# Shaping a nanobody against DNA primase

The target is bacterial DNA primase, possibly a single domain of it: MKNFDNNFIQRIKDSLPIEQVIGAYVPLKKKGRSFWACCPFHQEKTPSFSVSPDKGFYHCFGCNESGDIVSFVEKNG

The starting nanobody, numbered sequentially along its chain, is: QVQLVESGGGLVQAGGSLRLSCAASGYDLNKYVIGWFRQAPGKEREGVAAMIISGGNTLYADSVKGRFTISRDKGKNTVYLQMDSLKPEDTATYYCAAMPSLRITPEHVQWGQGTQVTVSS

A model of the two together, with the target as the first chain:
């Protein structure tokens, strides 16, 4: 289907909060301005996976994996 | 896969209200953006409203802001479009759409069958 409003699709993409996207896959808990969970890329019991809504990035302090939504898709896809 | 069934369309006088429903079934909807698009004859299908299901964030086309409200029922996999202060220009076939949050592209949009909304002056 090629006859529809790509600007609206782009607005959806641009407004995707990283914490809401990642939160569908990882049980994030809010702590201050960031969200935390155990990392999905390595095994651990202490939450070291941080998601920053303000920066649009995640970072794991345990395994040093980091990136944006696109990186998350590539790593989990 | 998400399966989408729209309902709630009909004929209404200008200034009136309708509520569209999109019953979604299948996989985990928290991994989807659910939205409403509409298409009038001879026009492009245009975006109306969308909700990022996992967090509840919403977006609206400028032409419907303040008149339309997208919402969901957490107990059911159902998304609603409340349409108030309807105008003849809102006449269209309204389609429910599901987009995987990790693949927001035209090619990955899953469409419902559409429901007709006709607003008479």
């Amino acid at each position: 289907m090629k006859n529809f409003d790509n600007n609206f699709i782009q607005r959806i993409k641009d407004s995707l909060p990283i914490e809401q996207v990642i939160g569908a896959y990882v049980p994030l808990k809010k702590k201050g301005r960031s969200f935390w969970a155990c990392c999905p890329f390595h095994q651990e019991k202490t939450p070291s996976f941080s998601v920053s809504p303000d920066k649009g990035f995640y970072h794991c302090f345990g395994c040093n994996e980091s990136g944006d939504i696109v990186s998350f898709v590539e790593k989990n896809g | 896969q998400v399966q989408l069934v729209e309902s709630g369309g009909g004929l209404v006088q200008a200034g009136g209200s309708l509520r569209l429903s999109c019953a979604a079934s299948g996989y985990d909807l928290n991994k989807y953006v659910i939205g409403w698009f509409r298409q009038a004859p001879g026009k492009e299908r245009e975006g109306v409203a969308a909700m990022i299901i996992s967090g509840g964030n919403t977006l609206y086309a400028d032409s419907v802001k303040g008149r339309f409200t997208i919402s969901r029922d957490k107990g059911k996999n159902t998304v609603y479009l409340q349409m108030d202060s309807l105008k003849p220009e809102d006449t269209a076939t309204y389609y429910c759409a599901a987009m995987p949050s990790l693949r927001i592209t035209p090619e990955h949009v899953q469409w419902g069958q559409g429901t007709q909304v006709t607003v008479s002056s």

All structures and binding changes here are computational predictions, not measurements.

## The binding loops and the surface around target Q20

What happens when the starting nanobody, our first reference, receives N30->S, V33->T and L102->G? Binder N30 grazes target A24, V33 rests on target I12, and L102 lies against target V21, Y25 and V73.

Predicted binding is about the same, so the reference stays. S30 still grazes target A24, while T33 and G102 make only glancing contacts. Leucine's packing appears dispensable here, unless the other edits compensate.

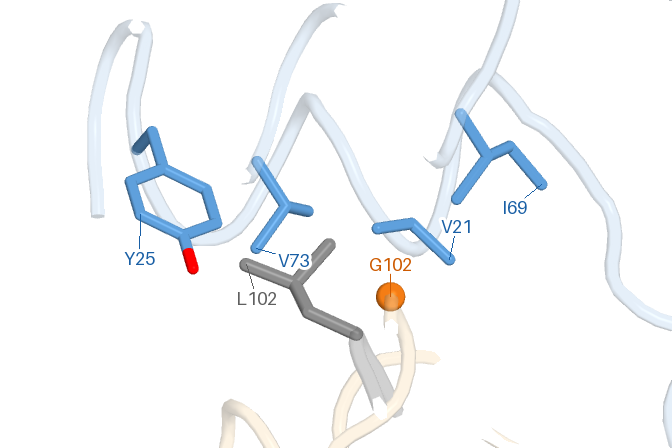
L102->G near target V21, Y25 and V73, with the old side chain gray, the new residue orange and target residues blue. The close-ups each come from a single predicted structure, whose polar contacts are dashed; the description keeps to bonds found in a majority of the models.

How do I52->M and S54->L fare in CDR2? Binder I52 sits against target L16 and P17, and S54 hydrogen-bonds to the backbone of target Q20.

The pair roughly ties with the reference in silico and is not kept. M52 retains target L16, and L54 covers target Q20, G23 and A24, so added packing may offset the lost hydrogen bond.

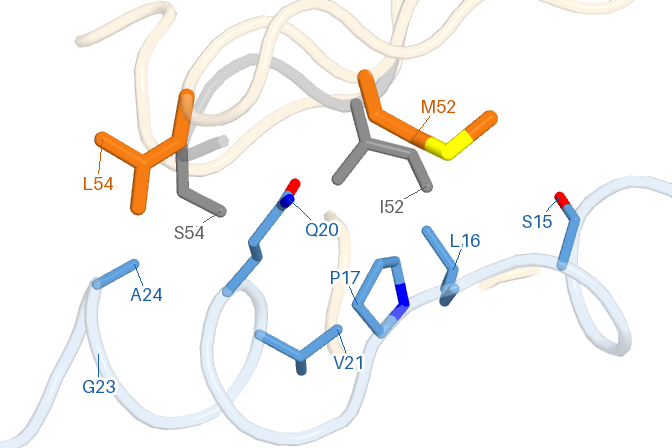
I52->M and S54->L beside target L16, P17, Q20 and A24.

What about S54->Y with N57->S? Both original binder residues hydrogen-bond to target Q20.

This combination is predicted to improve binding and becomes the reference. Y54 lies across target Q20, G23 and A24, while S57 bonds to Q20 through both backbone and side chain, although binder G55 loses its own bond there. Serine's shortness may let the loop approach the glutamine's amide more closely, but neither edit is tested alone.

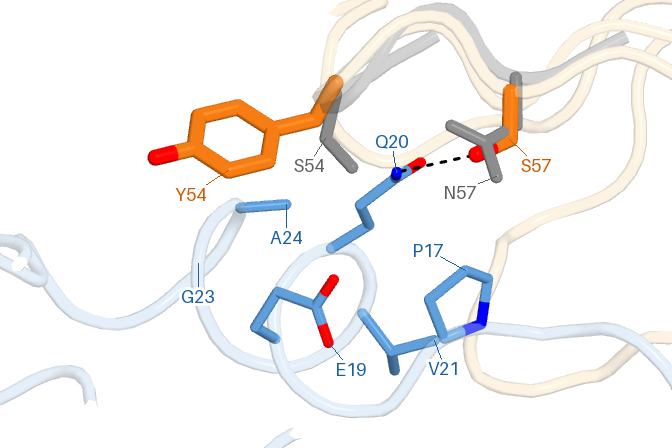
S54->Y and N57->S around target Q20, G23 and A24.

What does G55->N do, now that binder G55 only brushes target Q20?

The variant is a poorer predicted binder. N55 gains packing and a hydrogen bond with target Q20, but binder S57 loses its bonds to that residue. The asparagine seems to compete for a partner that is already well served.

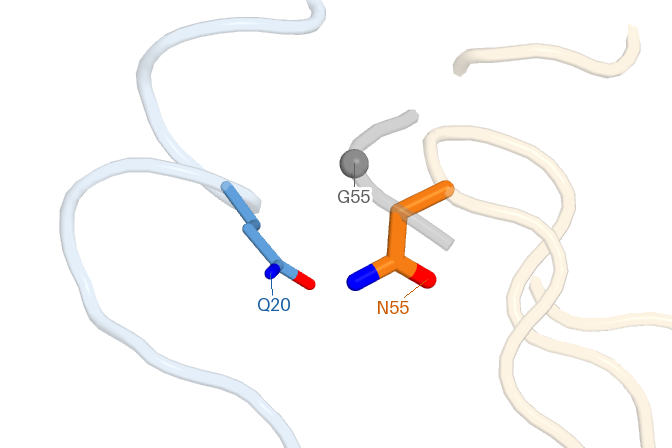
G55->N next to target Q20.

## CDR2, CDR3 and the target's first helix

Does E107->Q matter, given that binder E107 has no lasting contact with the target?

Predicted binding is essentially unchanged, and the edit is dropped. Q107 finds no steady partner either, which probably explains why removing the charge counts for little.

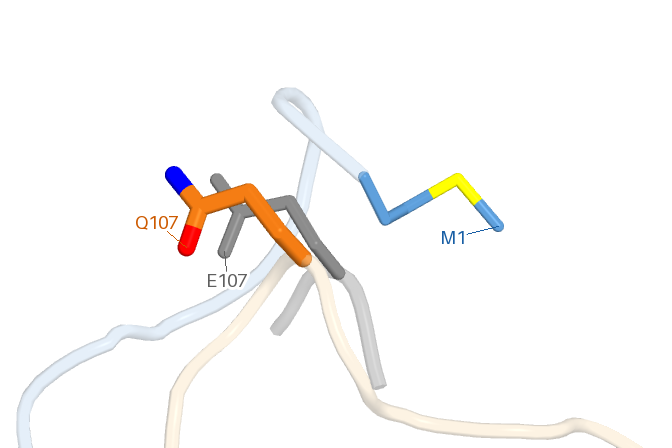
E107->Q with target M1.

What comes of combining I52->L, G56->R and L59->W? Binder I52 touches target L16 and P17, G56 skims target Q20, and L59 leans on target F8, R11 and I12.

The design underperforms badly in silico. It cannot be placed reliably on the target, so its contacts are unknown. Crowding by tryptophan or arginine is one possible cause.

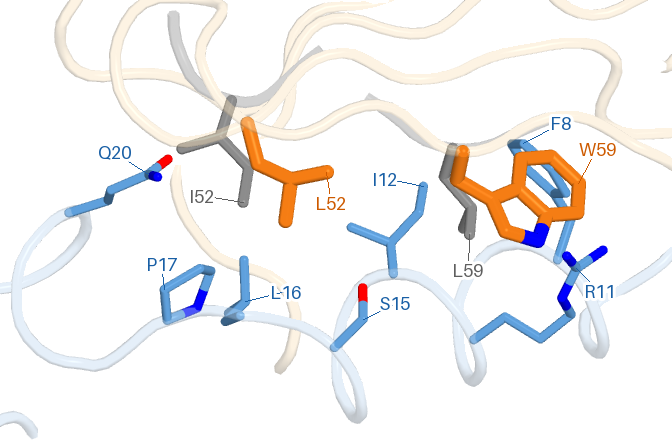
L59->W and I52->L, laid onto the reference pose, near target F8, R11, I12 and L16.

How does the nanobody respond to Y54->L, G56->Y and V109->E? Binder Y54 covers target Q20, G23 and A24, while G56 and V109 lightly touch target Q20 and I9, respectively.

Together they are predicted to impair binding severely, leaving no dependable pose. Leucine at 54 is tolerated in an earlier trial, so suspicion falls more on replacing glycine or putting a charge near hydrophobic target I9.

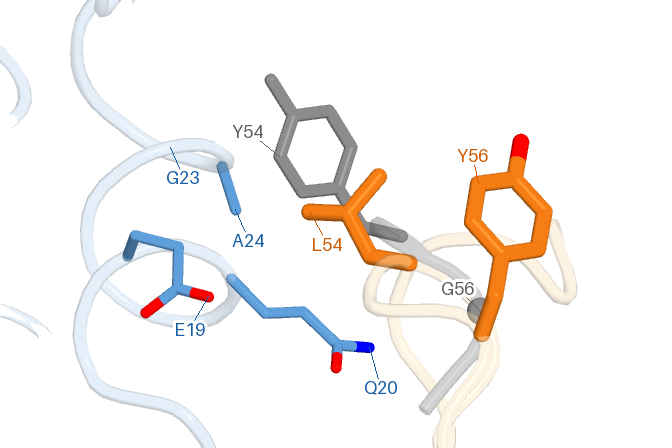
Y54->L and G56->Y near target E19, Q20, G23 and A24.

What if CDR3 takes I104->R and E107->T? Binder I104 nestles against target I12 and K13, and E107 has no steady partner.

The result is a much poorer predicted binder with no settled placement. Since position 107 tolerates glutamine, arginine is the likelier cause: it would put a positive charge beside target K13 in place of hydrophobic packing.

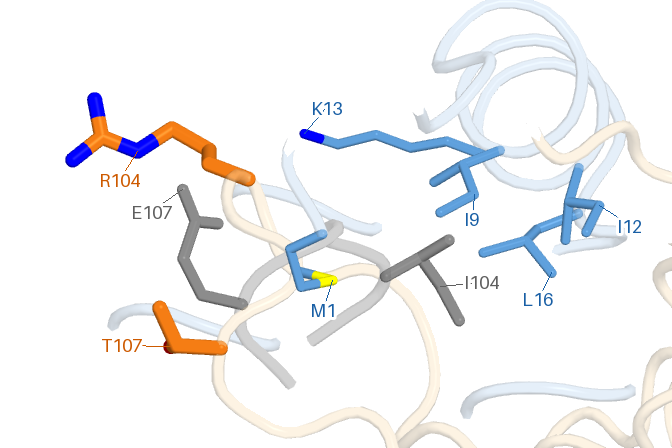
I104->R and E107->T, overlaid on the reference pose, with target M1, I9, I12 and K13.

What does L59->Y do alone, where the binder's leucine meets target F8, R11 and I12?

It is predicted to boost binding and joins the reference. Y59 keeps contact with target F8 and I12 and adds a hydrogen bond to the backbone of target S15. Tyrosine plausibly suits this site because its ring covers hydrophobic side chains while its hydroxyl reaches a polar partner.

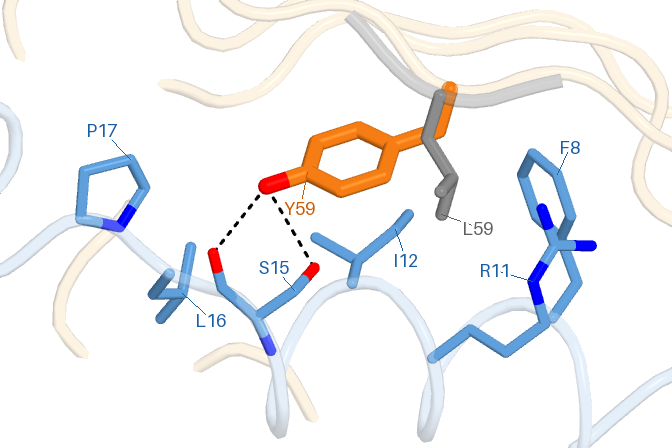
L59->Y among target F8, R11, I12 and S15.

## The target's Y25 patch and N-terminus

Where do N30->V and L102->K lead? Binder N30 only grazes target A24, whereas L102 contacts target V21, Y25, F72 and V73.

They are predicted to diminish binding sharply, and no reliable complex emerges. Glycine at 102 is tolerated in the first trial, so forcing a charge into this hydrophobic patch is a likelier problem than losing leucine. V30 may also contribute.

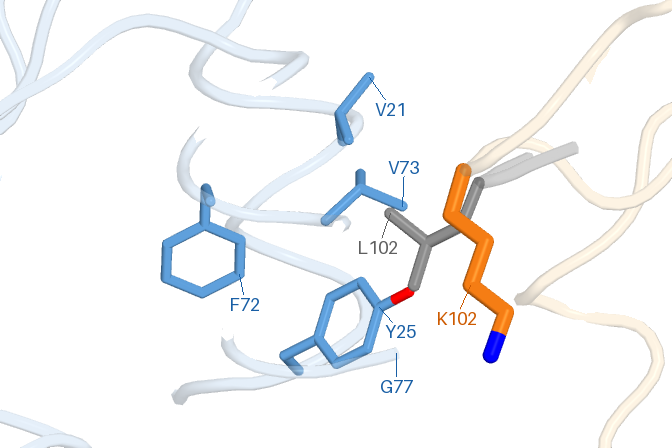
L102->K beside target V21, Y25, F72 and V73.

And what of K31->V, I52->K and T105->D? Binder K31 rests on target Y25 and I52 on target L16 and P17, while T105 brushes target I9 and K13.

This trio underperforms the reference by a wide margin in silico. With no trustworthy pose, contacts cannot explain why, though new charges near hydrophobic surfaces may be costly.

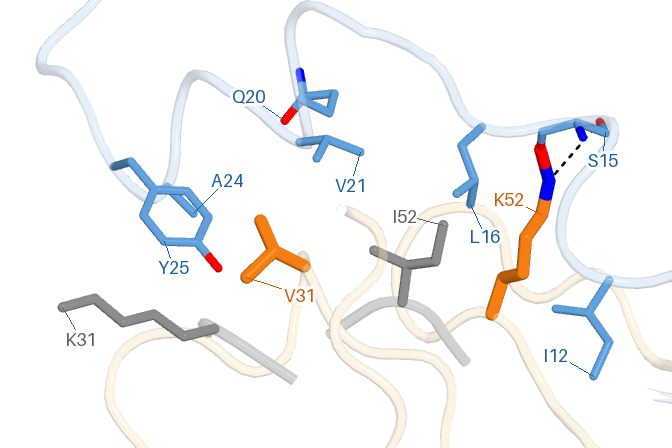
I52->K and K31->V near target L16, Q20 and Y25.

What follows from Y54->S, S101->I and P106->R? Binder Y54 lies on target Q20, G23 and A24, S101 skims target L16, V21 and Y25, and P106 sits against target F4 and I9.

The design is a far better predicted binder and becomes the reference. S54 regains its bond to the backbone of target Q20, I101 packs against target V21, and R106 bonds to the backbone of target M1 while still touching F4. Fuller hydrophobic contact and arginine's long reach may both help, but the trial cannot divide the credit.

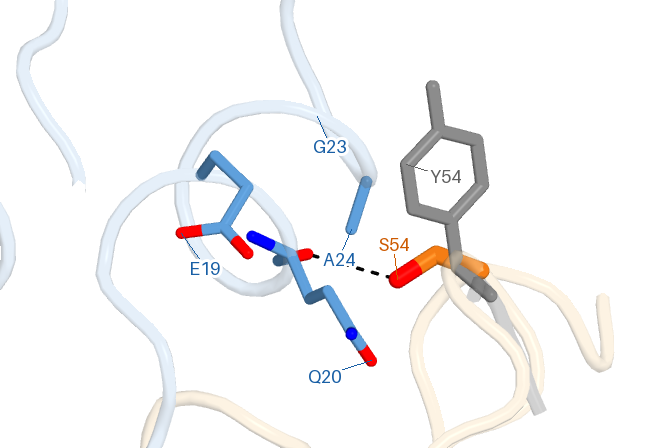
Y54->S beside target Q20, G23 and A24.

## The CDR2 turn

What is the effect of G55->P, G56->I and Y59->R? Both binder glycines lightly touch target Q20, and Y59 engages target F8, I12 and S15.

These edits are predicted to impair binding heavily, and the nanobody's placement becomes uncertain. Proline and isoleucine may strain a turn that relies on glycine's flexibility, while arginine sacrifices the aromatic ring.

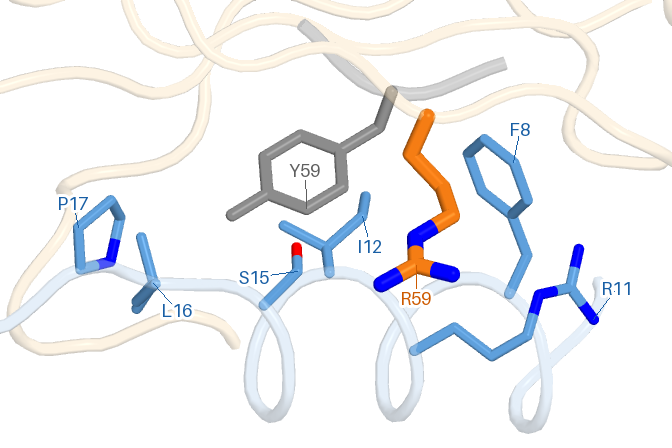
Y59->R near target F8, R11, I12 and S15.

How does G56->W fare by itself, at a binder position that scarcely reaches target Q20?

It underperforms in silico. W56 makes no more contact than glycine, so contacts do not explain the loss. A backbone preference for glycine would fit this trial and the others that replace G56.

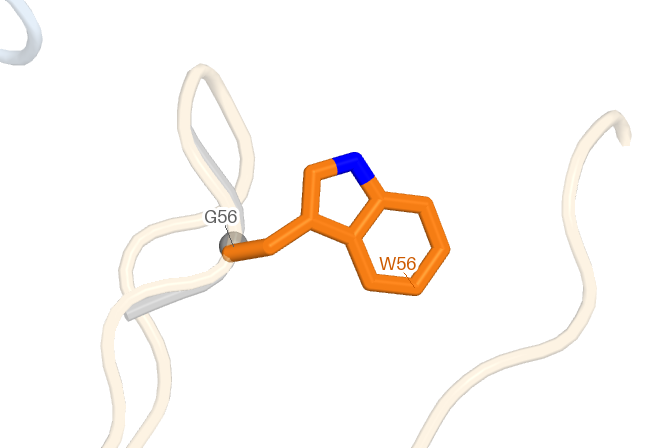
G56->W, with no target residue close enough to draw.

## Contacts across CDR3 and CDR2

What does T105->I change, where the binder's threonine brushes target I9 and K13?

The edit is predicted to diminish binding. I105 does pack against target K13, V70 and V73, and its backbone bonds to K13, but binder E44 loses contact with target N3 and F4. The local gain may shift the nanobody at the expense of its framework contacts.

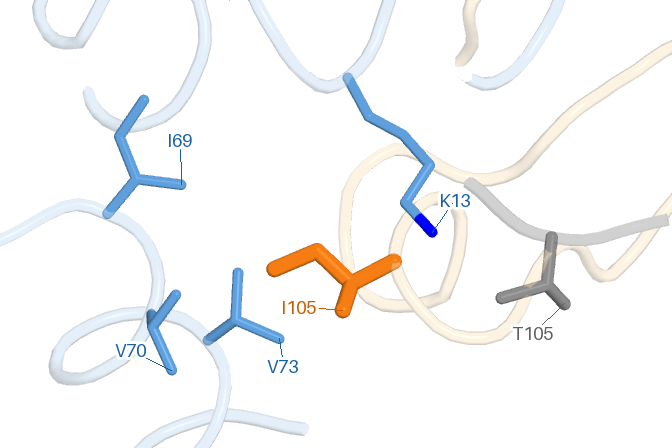
T105->I near target K13, V70 and V73, with the old binder laid onto the new pose.

How do S54->I, S57->N and I104->V compare with the reference? Both binder serines hydrogen-bond to target Q20, S54 also touches target A24, and I104 meets target I12 and K13.

They make a poorer predicted binder. V104 keeps its partners and adds target L16, but I54 offers only packing, and N57 lacks serine's backbone bond to target Q20. Thinner hydrogen bonding around Q20 is a plausible cause.

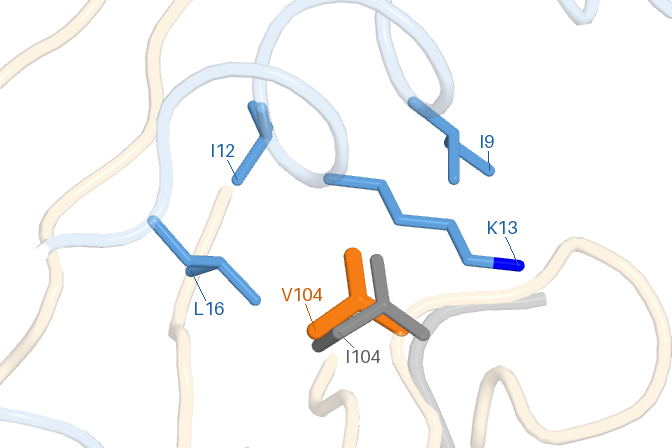
I104->V beside target I12, K13 and L16.

What happens with S57->N, Y59->L and R106->Y? Binder S57 bonds to target Q20, Y59 engages target F8, I12 and S15, and R106 reaches target M1 and F4.

In silico, the variant greatly underperforms. N57 only grazes target P17 and Q20, L59 rests on target F8, R11 and I12, and Y106 lies against target K2 and F4. All three positions lose their hydrogen bonds, and packing apparently cannot make up the difference.

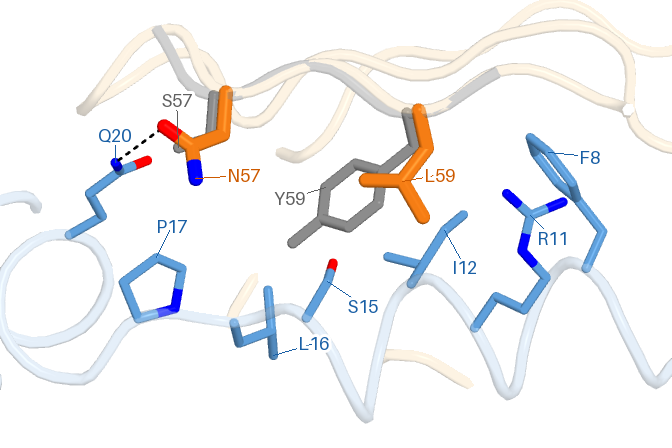
Y59->L and S57->N near target F8, I12, S15 and Q20.

## The whole interface

The best design carries N57->S, L59->Y, S101->I and P106->R, with position 54 back at serine. It is a far better predicted binder than the start, and its sequence is: QVQLVESGGGLVQAGGSLRLSCAASGYDLNKYVIGWFRQAPGKEREGVAAMIISGGSTYYADSVKGRFTISRDKGKNTVYLQMDSLKPEDTATYYCAAMPILRITREHVQWGQGTQVTVSS

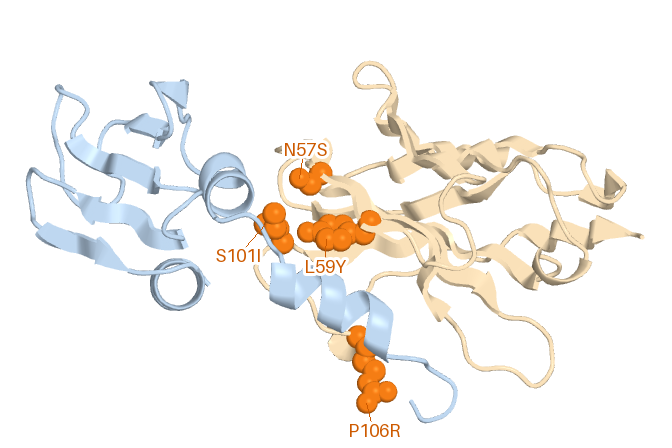
The final complex, with the target pale blue, the binder pale orange and side chains that differ from the start as orange spheres.

The predictions favor hydrophobic packing bordered by hydrogen bonds. In the binder's unedited framework, F37 and W111 meet target F4, and R45 pairs backbone to backbone with target N3 and D5. CDR2 does best with tyrosine at 59, the only improvement isolated by a single edit. Small serines at 54 and 57 suit target Q20, though 54 also accepts larger residues. In CDR3, the favored combination has aliphatic side chains at 101, 102 and 104, facing target V21, Y25 and I12, respectively, and arginine at 106 reaching the target's N-terminus.

The predictions argue against replacing binder G55 or G56, or gaining local contacts that displace others, as isoleucine at 105 does. Less certainly, since those edits come in groups, they also disfavor charged side chains at binder positions 52, 102 and 104.